# Nanobody mutants against a stress responsive A/B barrel domain

A lysine on a surface loop marked the binding site on the target, the stress responsive A/B barrel domain of Propionispira arboris. In the starting nanobody (VHH) complex, it met the binder through a salt bridge, a hydrogen bond and side-chain packing. The rest of the site spanned helices and the edge of a sheet. All structures and binding effects described here were predicted by computation, and none was measured.

Target sequence: MIVNNVLLKLKNQDKNNINKAQGVLLSMKGKINILQDIQVEENVRPGKSTYDLLLITKYASLEDLDAYLTHPAHLEVAKYIGGVLDTQASFCYEIK

Starting nanobody: QVQLVESGGGLVQAGGTLKLSCAASGSIDNIIDMAWYRQAPGKQRELVASINPADITFYADSVKGRFTISKDNAENTLYLRMNSLKPEDTAVYYCKALRYARRRLTDYWGQGTQVTVSS

Here is the predicted structure of the unmutated complex.
Amino acid sequence: MIVNNVLLKLKNQDKNNINKAQGVLLSMKGKINILQDIQVEENVRPGKSTYDLLLITKYASLEDLDAYLTHPAHLEVAKYIGGVLDTQASFCYEIK
Amino acid sequence: QVQLVESGGGLVQAGGTLKLSCAASGSIDNIIDMAWYRQAPGKQRELVASINPADITFYADSVKGRFTISKDNAENTLYLRMNSLKPEDTAVYYCKALRYARRRLTDYWGQGTQVTVSS
């Protein structure tokens, strides 16, 4: 099992903007067959070096992760996120 | 906690147009996605179109350019305008709402409305 973690920091960190981005990310649920799980967690302890959202996604393989990245439903969400995103960091690991 | 009621289905000749409606009520303040699905006899339910909080739409390849999803937030109503209908579009059409509250994702489904396209 592949677990991908993406930390997202938005340009505008108003609560409404964070909640909207969270909803847009979660709206992919059930639309991408190889996406086995999706979670989007809000940071409860914001500070000057912290991120706003943690996106956690799960796949059977790295091939499925690559398929997710090019899936039409993801591409539309990624366009929106790219427009509101300041910076991101990622960490992808495997559970054997 | 979310009730969805579809309407606007019926019998239509190939090449025709229908407009489906889905009225949402109840705890609708945390709906983060609304969608139309369809199920033809002997087939699995499939996503037709969806719309999210940023008004990002998604369409199945089989309906692109023919179907249009839209919503009226004042009336809490989801629409599907179906143009250039084909016999292959014959199915029961379901409205779905995805709600996110208290860190839980919950799907809500309507009862469905029949669309029949005659050749």

Residues were numbered sequentially along each chain, without an antibody numbering scheme. Each mutant was built on the best design so far, called the template, and compared with it.

## 1. Mutant I32V

The mutation I32V shortened a CDR1 side chain that lay against target G23 and L26. The predicted effect was positive, and the mutant became the template.

V32 touched the same helix residues, while binder L98 gained a contact with target K29. Glycine leaves a helix backbone exposed, so a shorter branched side chain may have let the binder settle closer.

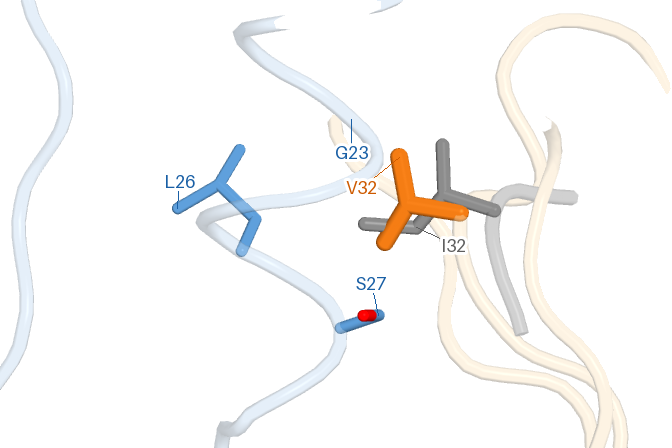
I32V is shown near target G23, L26 and S27, with the old side chain in gray, the new one in orange and target residues in blue. Dashes in these pictures mark polar contacts in a single prediction; the text goes by what most predictions agree on, which may be fewer bonds.

## 2. Mutant N52H

N52H altered a CDR2 asparagine that rested on target S27 and hydrogen-bonded to it. This mutant came out far behind in the prediction and was discarded.

H52 still touched S27, but without the hydrogen bond. Binder V32, I56 and Y100 also lost contact with target L26, E76 and Q22, respectively. The rigid ring probably could not place a polar atom where the amide had, and its bulk may have shifted the surrounding loops.

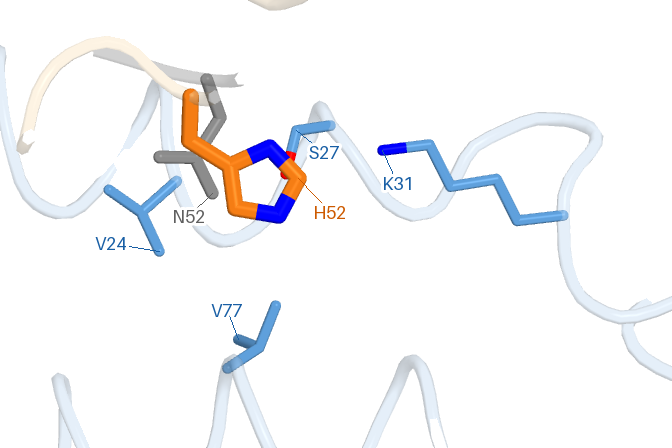
N52H is shown with target V24, S27, K31 and V77.

## 3. Mutant Y100E, L105A

Y100E and L105A were introduced together in CDR3. Binder Y100 had contacted target Q22 and L26 and hydrogen-bonded to the backbone of V40, while binder L105 had covered target L26 and K29. The predicted effect was strongly negative, and neither mutation was kept.

E100 retained only L26, and A105 was left with a backbone hydrogen bond to K29. New contacts, from binder L98 to target S27 and from binder R103 to target V40 and E41, did not compensate. Reduced nonpolar cover over L26 was a likely cause, as was placing an acid near target E41, but the two mutations could not be judged separately.

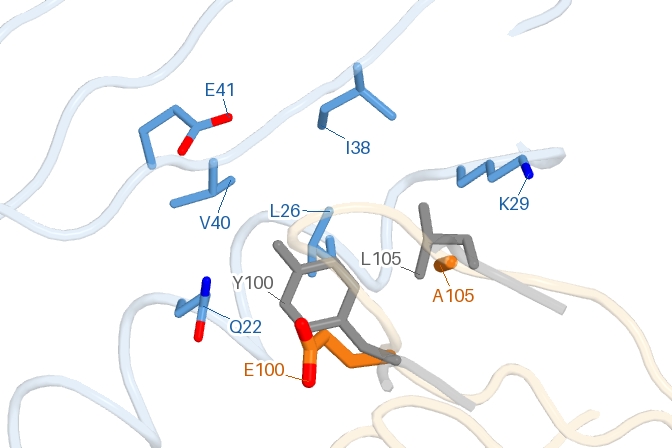
Y100E and L105A are shown with target Q22, L26, K29, I38, V40 and E41.

## 4. Mutant P53L, L105F

This mutant combined P53L in CDR2, where proline lay on target G23 and V24, with L105F in CDR3, where leucine lay on target L26 and K29. It came out ahead in the prediction, and both mutations passed into the template.

L53 kept the partners of the proline. F105 held L26 and K29 and extended to target I38, although binder Y100 lost target Q22. The ring plausibly filled more of the nonpolar patch between helix and strand. Leucine may also have fitted the helix better, so neither mutation could be credited alone.

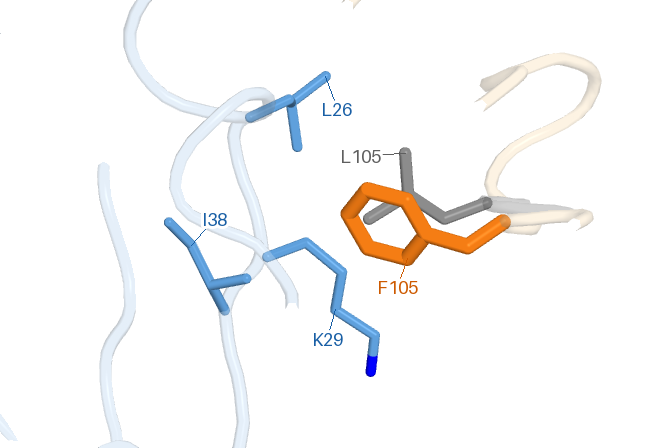
L105F is shown with target L26, K29 and I38.

## 5. Mutant F105Y

F105Y added a hydroxyl to the CDR3 ring that touched target L26, K29 and I38. Its predicted effect was negative, so phenylalanine stayed.

Y105 kept L26 and K29 but no longer reached I38. A hydroxyl is costly to bury without a hydrogen-bond partner, and it may have turned the ring away from the isoleucine.

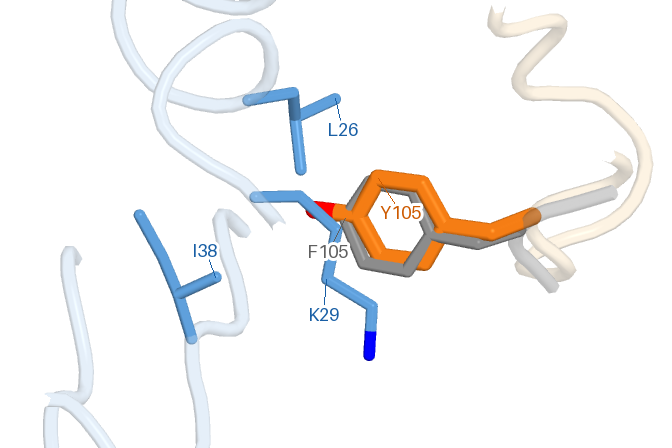
F105Y is shown beside target L26, K29 and I38.

## 6. Mutant I56V

Binder I56, in CDR2, sat against target E76 and Y80, and I56V removed one of its carbons. In the prediction the mutant came out ahead, and it replaced the template.

V56 preserved both contacts, and nearby binder A54 now reached target K20. As at binder position 32, the smaller side chain may have allowed a closer approach to a helix without giving up its own packing.

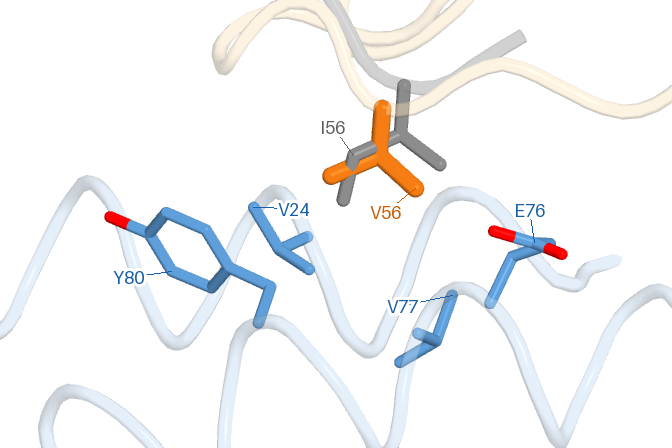
I56V is shown with target V24, E76, V77 and Y80.

## 7. Mutant A54P

A54P placed proline at a CDR2 position where alanine touched target K20 and Y80. The mutant came out behind in the prediction, and alanine was retained.

P54 kept Y80 but exchanged K20 for target V24. Its neighbour, binder L53, lost target G23 and V24, while binder V32 regained a contact with target L26 that had lapsed. Proline restricts the backbone and probably reshaped the turn, lifting L53 off the helix.

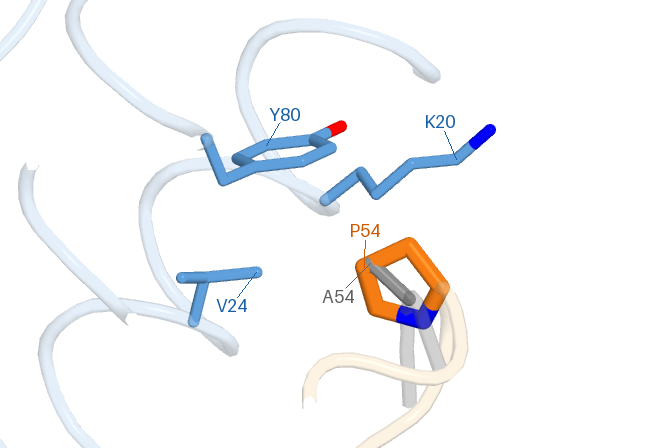
A54P is shown with target K20, V24 and Y80.

## 8. Mutant F58Y

The CDR2 phenylalanine changed by F58Y rested on target P72 and A73. The predicted effect was neutral, and the template was left as it was.

Y58 made the same contacts. Aromatic rings stack well on proline, and the added hydroxyl presumably pointed toward solvent, where it neither helped nor interfered.

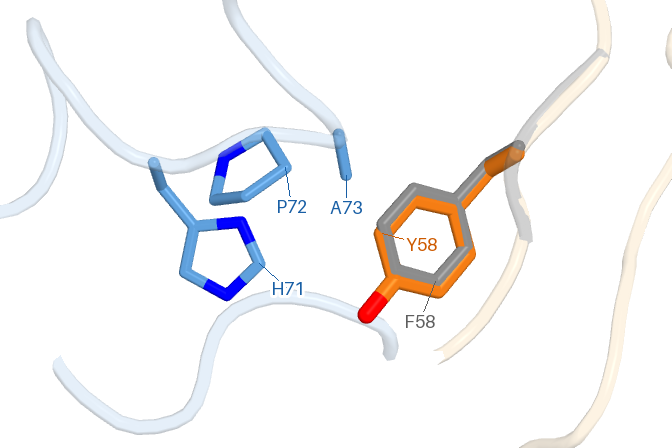
F58Y is shown with target H71, P72 and A73.

## 9. Mutant Y100H

Y100H put a smaller, more polar ring in CDR3, where tyrosine by now touched only target L26. Mutant and template came out about level in the prediction, and tyrosine was kept.

H100 also lay on L26, and binder V32 picked up that residue as well. Either ring was apparently enough to cover this side of the leucine, with little need for the tyrosine hydroxyl.

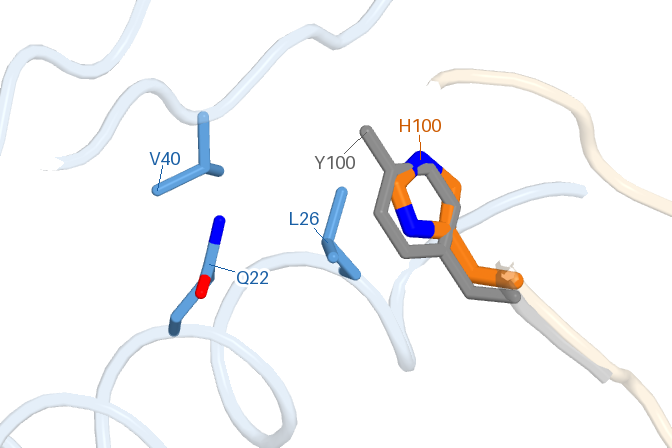
Y100H is shown with target Q22, L26 and V40.

## 10. Mutant N52Y

N52Y replaced the CDR2 amide that touched and hydrogen-bonded to target S27 with a large aromatic group. The predicted effect was severely negative, and the mutant was dropped.

The complex could not be modelled with confidence, so no new contacts could be assigned. Together with N52H, this suggested that the space beside S27 was too tight for a ring and depended on the asparagine's hydrogen bond.

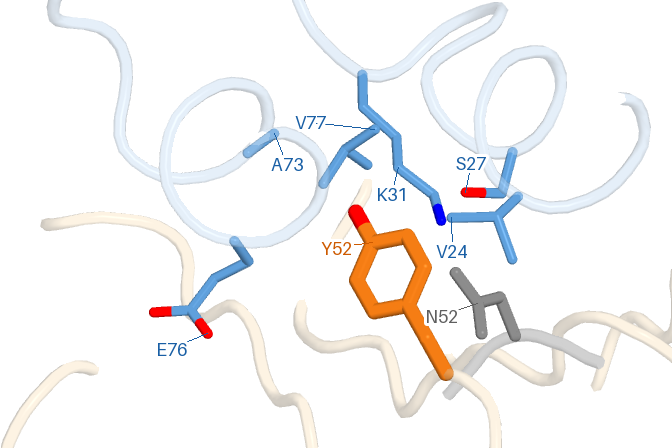
N52Y is shown with target V24, S27, K31, A73, E76 and V77.

## 11. Mutant D33Y, V56Y

D33Y changed the CDR1 aspartate that touched target S27 and formed a salt bridge with target K31. V56Y enlarged the CDR2 valine on target E76 and Y80. Together they came out far behind in the prediction, and neither was carried forward.

Y33 lay on S27 and K31 and hydrogen-bonded to the backbone of target K29, but the salt bridge was gone. Y56 added target K79, and binder V32 gained target L26 and S27. Meanwhile, binder L47, N52 and A54 lost their packing on target K31, S27 and K20, respectively. The missing charge pair, the extra bulk or both may have outweighed the new contacts.

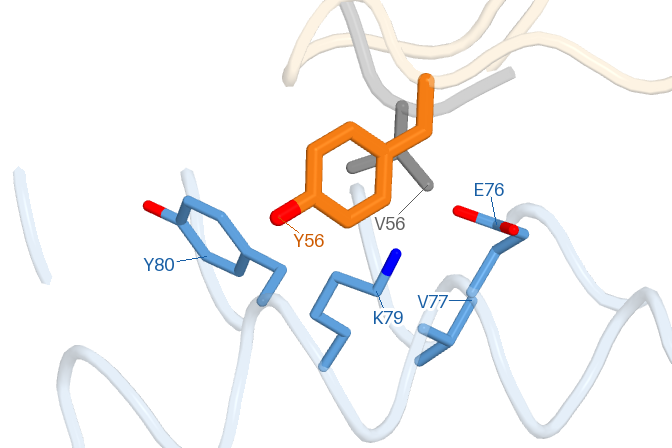
V56Y is shown with target E76, V77, K79 and Y80.

## 12. Mutant N52T

N52T substituted a small, branched, polar residue for the CDR2 asparagine bonded to target S27. The prediction gave a negative effect, milder than with either ring, and the template stood.

T52 left S27 for target V24. Binder S50 lost its hydrogen bond to target K31, and binder L53 came off target G23 and V24. In return, binder V32 touched target L26, binder V56 touched target V24, and binder Y100 hydrogen-bonded to target E41. Threonine probably fitted the space but was too short to reproduce the bond to S27, so small size alone did not seem sufficient.

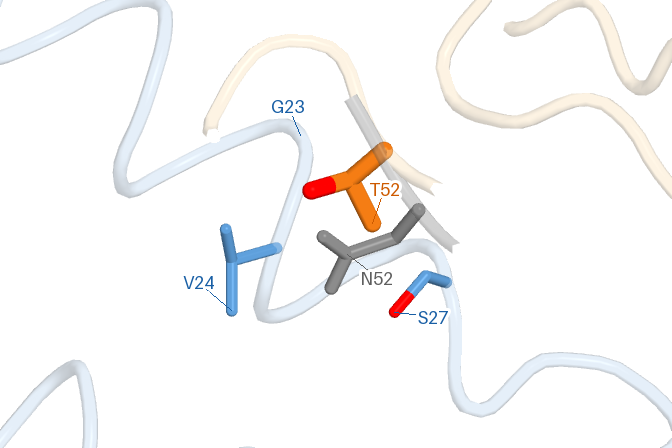
N52T is shown with target G23, V24 and S27.

## 13. Mutant R103K

R103K exchanged one basic residue for another in CDR3, at the salt bridge with target E41. The predicted effect was negligible, and arginine remained.

K103 formed the same bridge. This strand residue appeared to accept a positive charge on a long, flexible side chain, regardless of the exact end group.

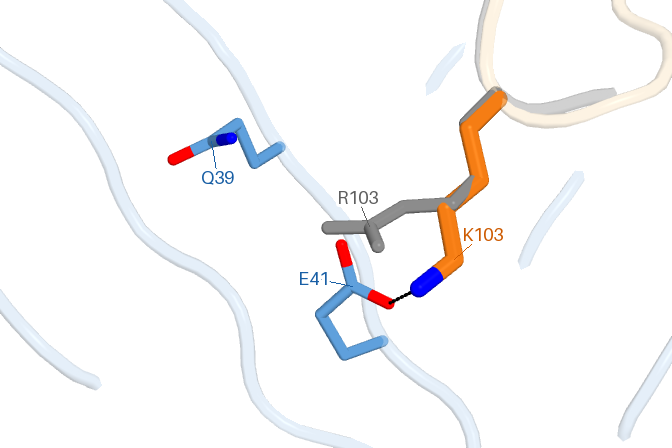
R103K is shown with target Q39 and E41.

## 14. Mutant A54P, F105R

A54P, at the CDR2 contact with target K20 and Y80, was paired with F105R, at the CDR3 contact with target L26, K29 and I38. The prediction put this mutant far behind, and it was set aside.

No reliable binding arrangement emerged. A54P alone had cost less on the same template, so F105R probably added to the damage, directly or in combination. Arginine would bring a positive charge onto a nonpolar patch and next to target K29.

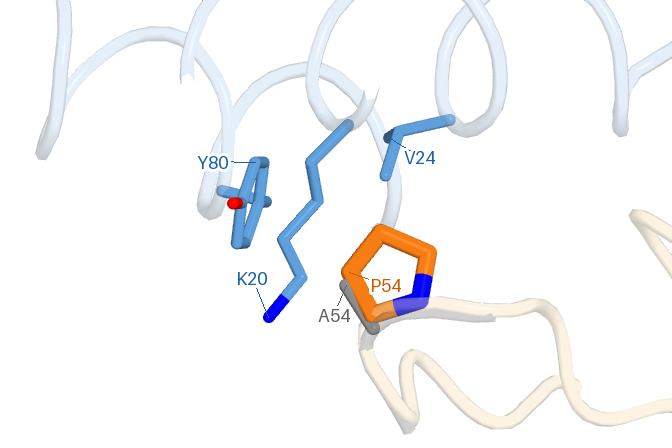
A54P is shown with target K20, V24 and Y80, with the mutant laid onto the template's pose.

## 15. Mutant S50Y

Binder S50, at the start of CDR2, hydrogen-bonded to target K31, and S50Y greatly enlarged it. The predicted effect was negative, so serine was retained.

Y50 pressed against K31 without the hydrogen bond, and binder N52 gained target V24. Binder K96 now lay close to target K31, pairing like charges. The ring may have displaced the target lysine from a favorable polar setting toward a repulsive one.

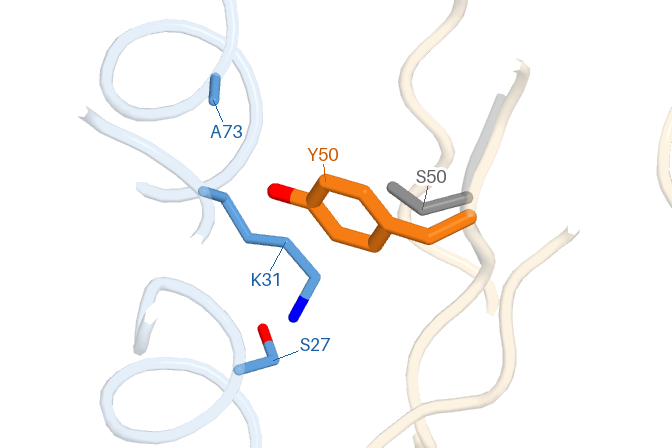
S50Y is shown with target S27, K31 and A73.

## 16. Mutant F58H

F58H reduced the size of the CDR2 ring on target P72 and A73. The mutant came out neither appreciably ahead nor behind in the prediction and was not adopted.

H58 kept both contacts. With F58Y, this suggested that a flat ring served here whether or not it carried polar atoms.

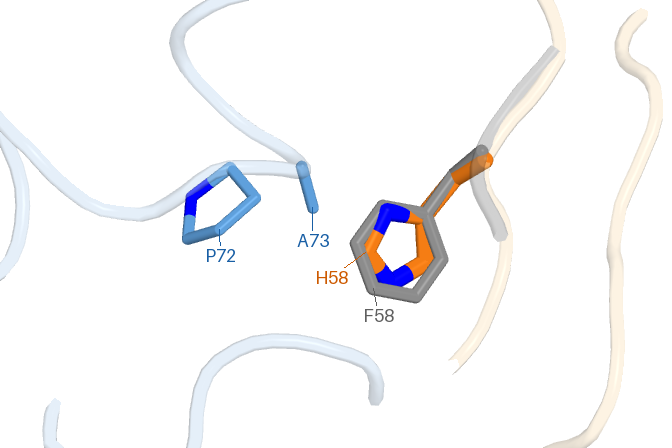
F58H is shown beside target P72 and A73.

## 17. Mutant D33S, V56F

D33S removed the CDR1 acid that touched target S27 and paired with target K31, while V56F introduced a ring at the CDR2 contact with target E76 and Y80. The predicted effect was large and negative, and both mutations were discarded.

The binder could not be placed on the target with any certainty. Like mutant 11, this one combined loss of the aspartate with an aromatic residue at binder position 56, so either change could have been responsible.

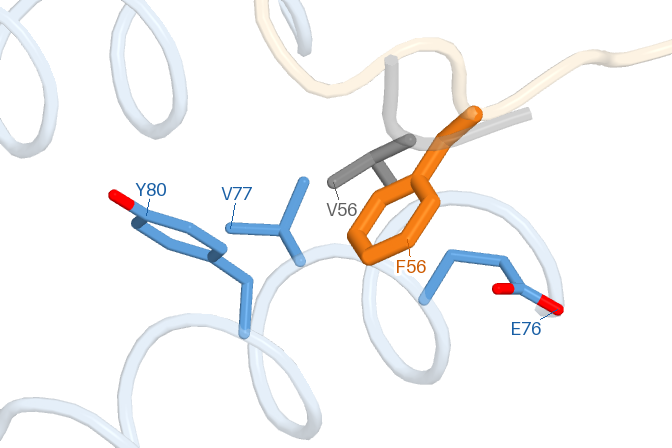
V56F is shown with target E76, V77 and Y80.

## The best design

Mutant 6, carrying I32V, P53L, I56V and L105F, was the best overall. It came out far ahead of the starting nanobody in the prediction, and its interface was modelled with confidence.

Final sequence: QVQLVESGGGLVQAGGTLKLSCAASGSIDNIVDMAWYRQAPGKQRELVASINLADVTFYADSVKGRFTISKDNAENTLYLRMNSLKPEDTAVYYCKALRYARRRFTDYWGQGTQVTVSS

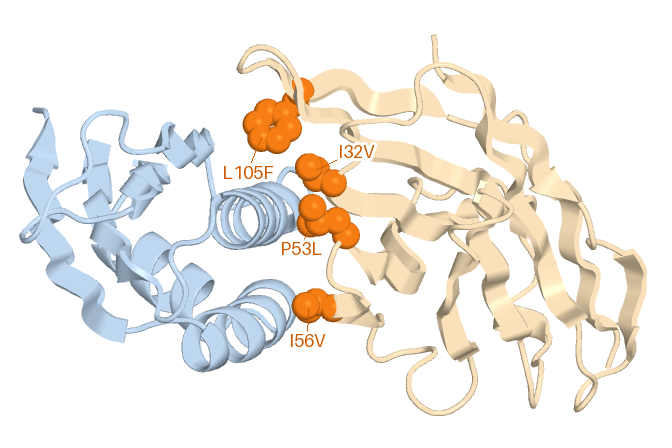
The whole final complex is shown with the target in pale blue, the binder in pale orange and the side chains that differ from the start as orange spheres.

## What the predictions favored at this site

Around target S27 and K31, the predictions favored small polar binder residues: N52 bonded to the serine, and S50 and D33 engaging the lysine. The evidence was strongest for N52, where every replacement fell behind. D33 was changed only alongside position 56, which left its own contribution uncertain.

Against the target helices, compact nonpolar side chains were preferred, with valine at binder positions 32 and 56 and alanine at 54. Binder L53 covered target G23 and V24, although its benefit was never isolated. The target patch of L26, K29 and I38 was best served by phenylalanine at binder position 105. Other binder positions were more permissive: 58 accepted phenylalanine, tyrosine or histidine, 100 accepted tyrosine or histidine, and 103 accepted arginine or lysine opposite target E41.

On the binder, the predictions disfavored rings at 50 or 52, proline at 54 and a hydroxyl on the ring at 105. They also argued against losing D33 while enlarging 56, and against the combinations that put alanine or arginine at 105.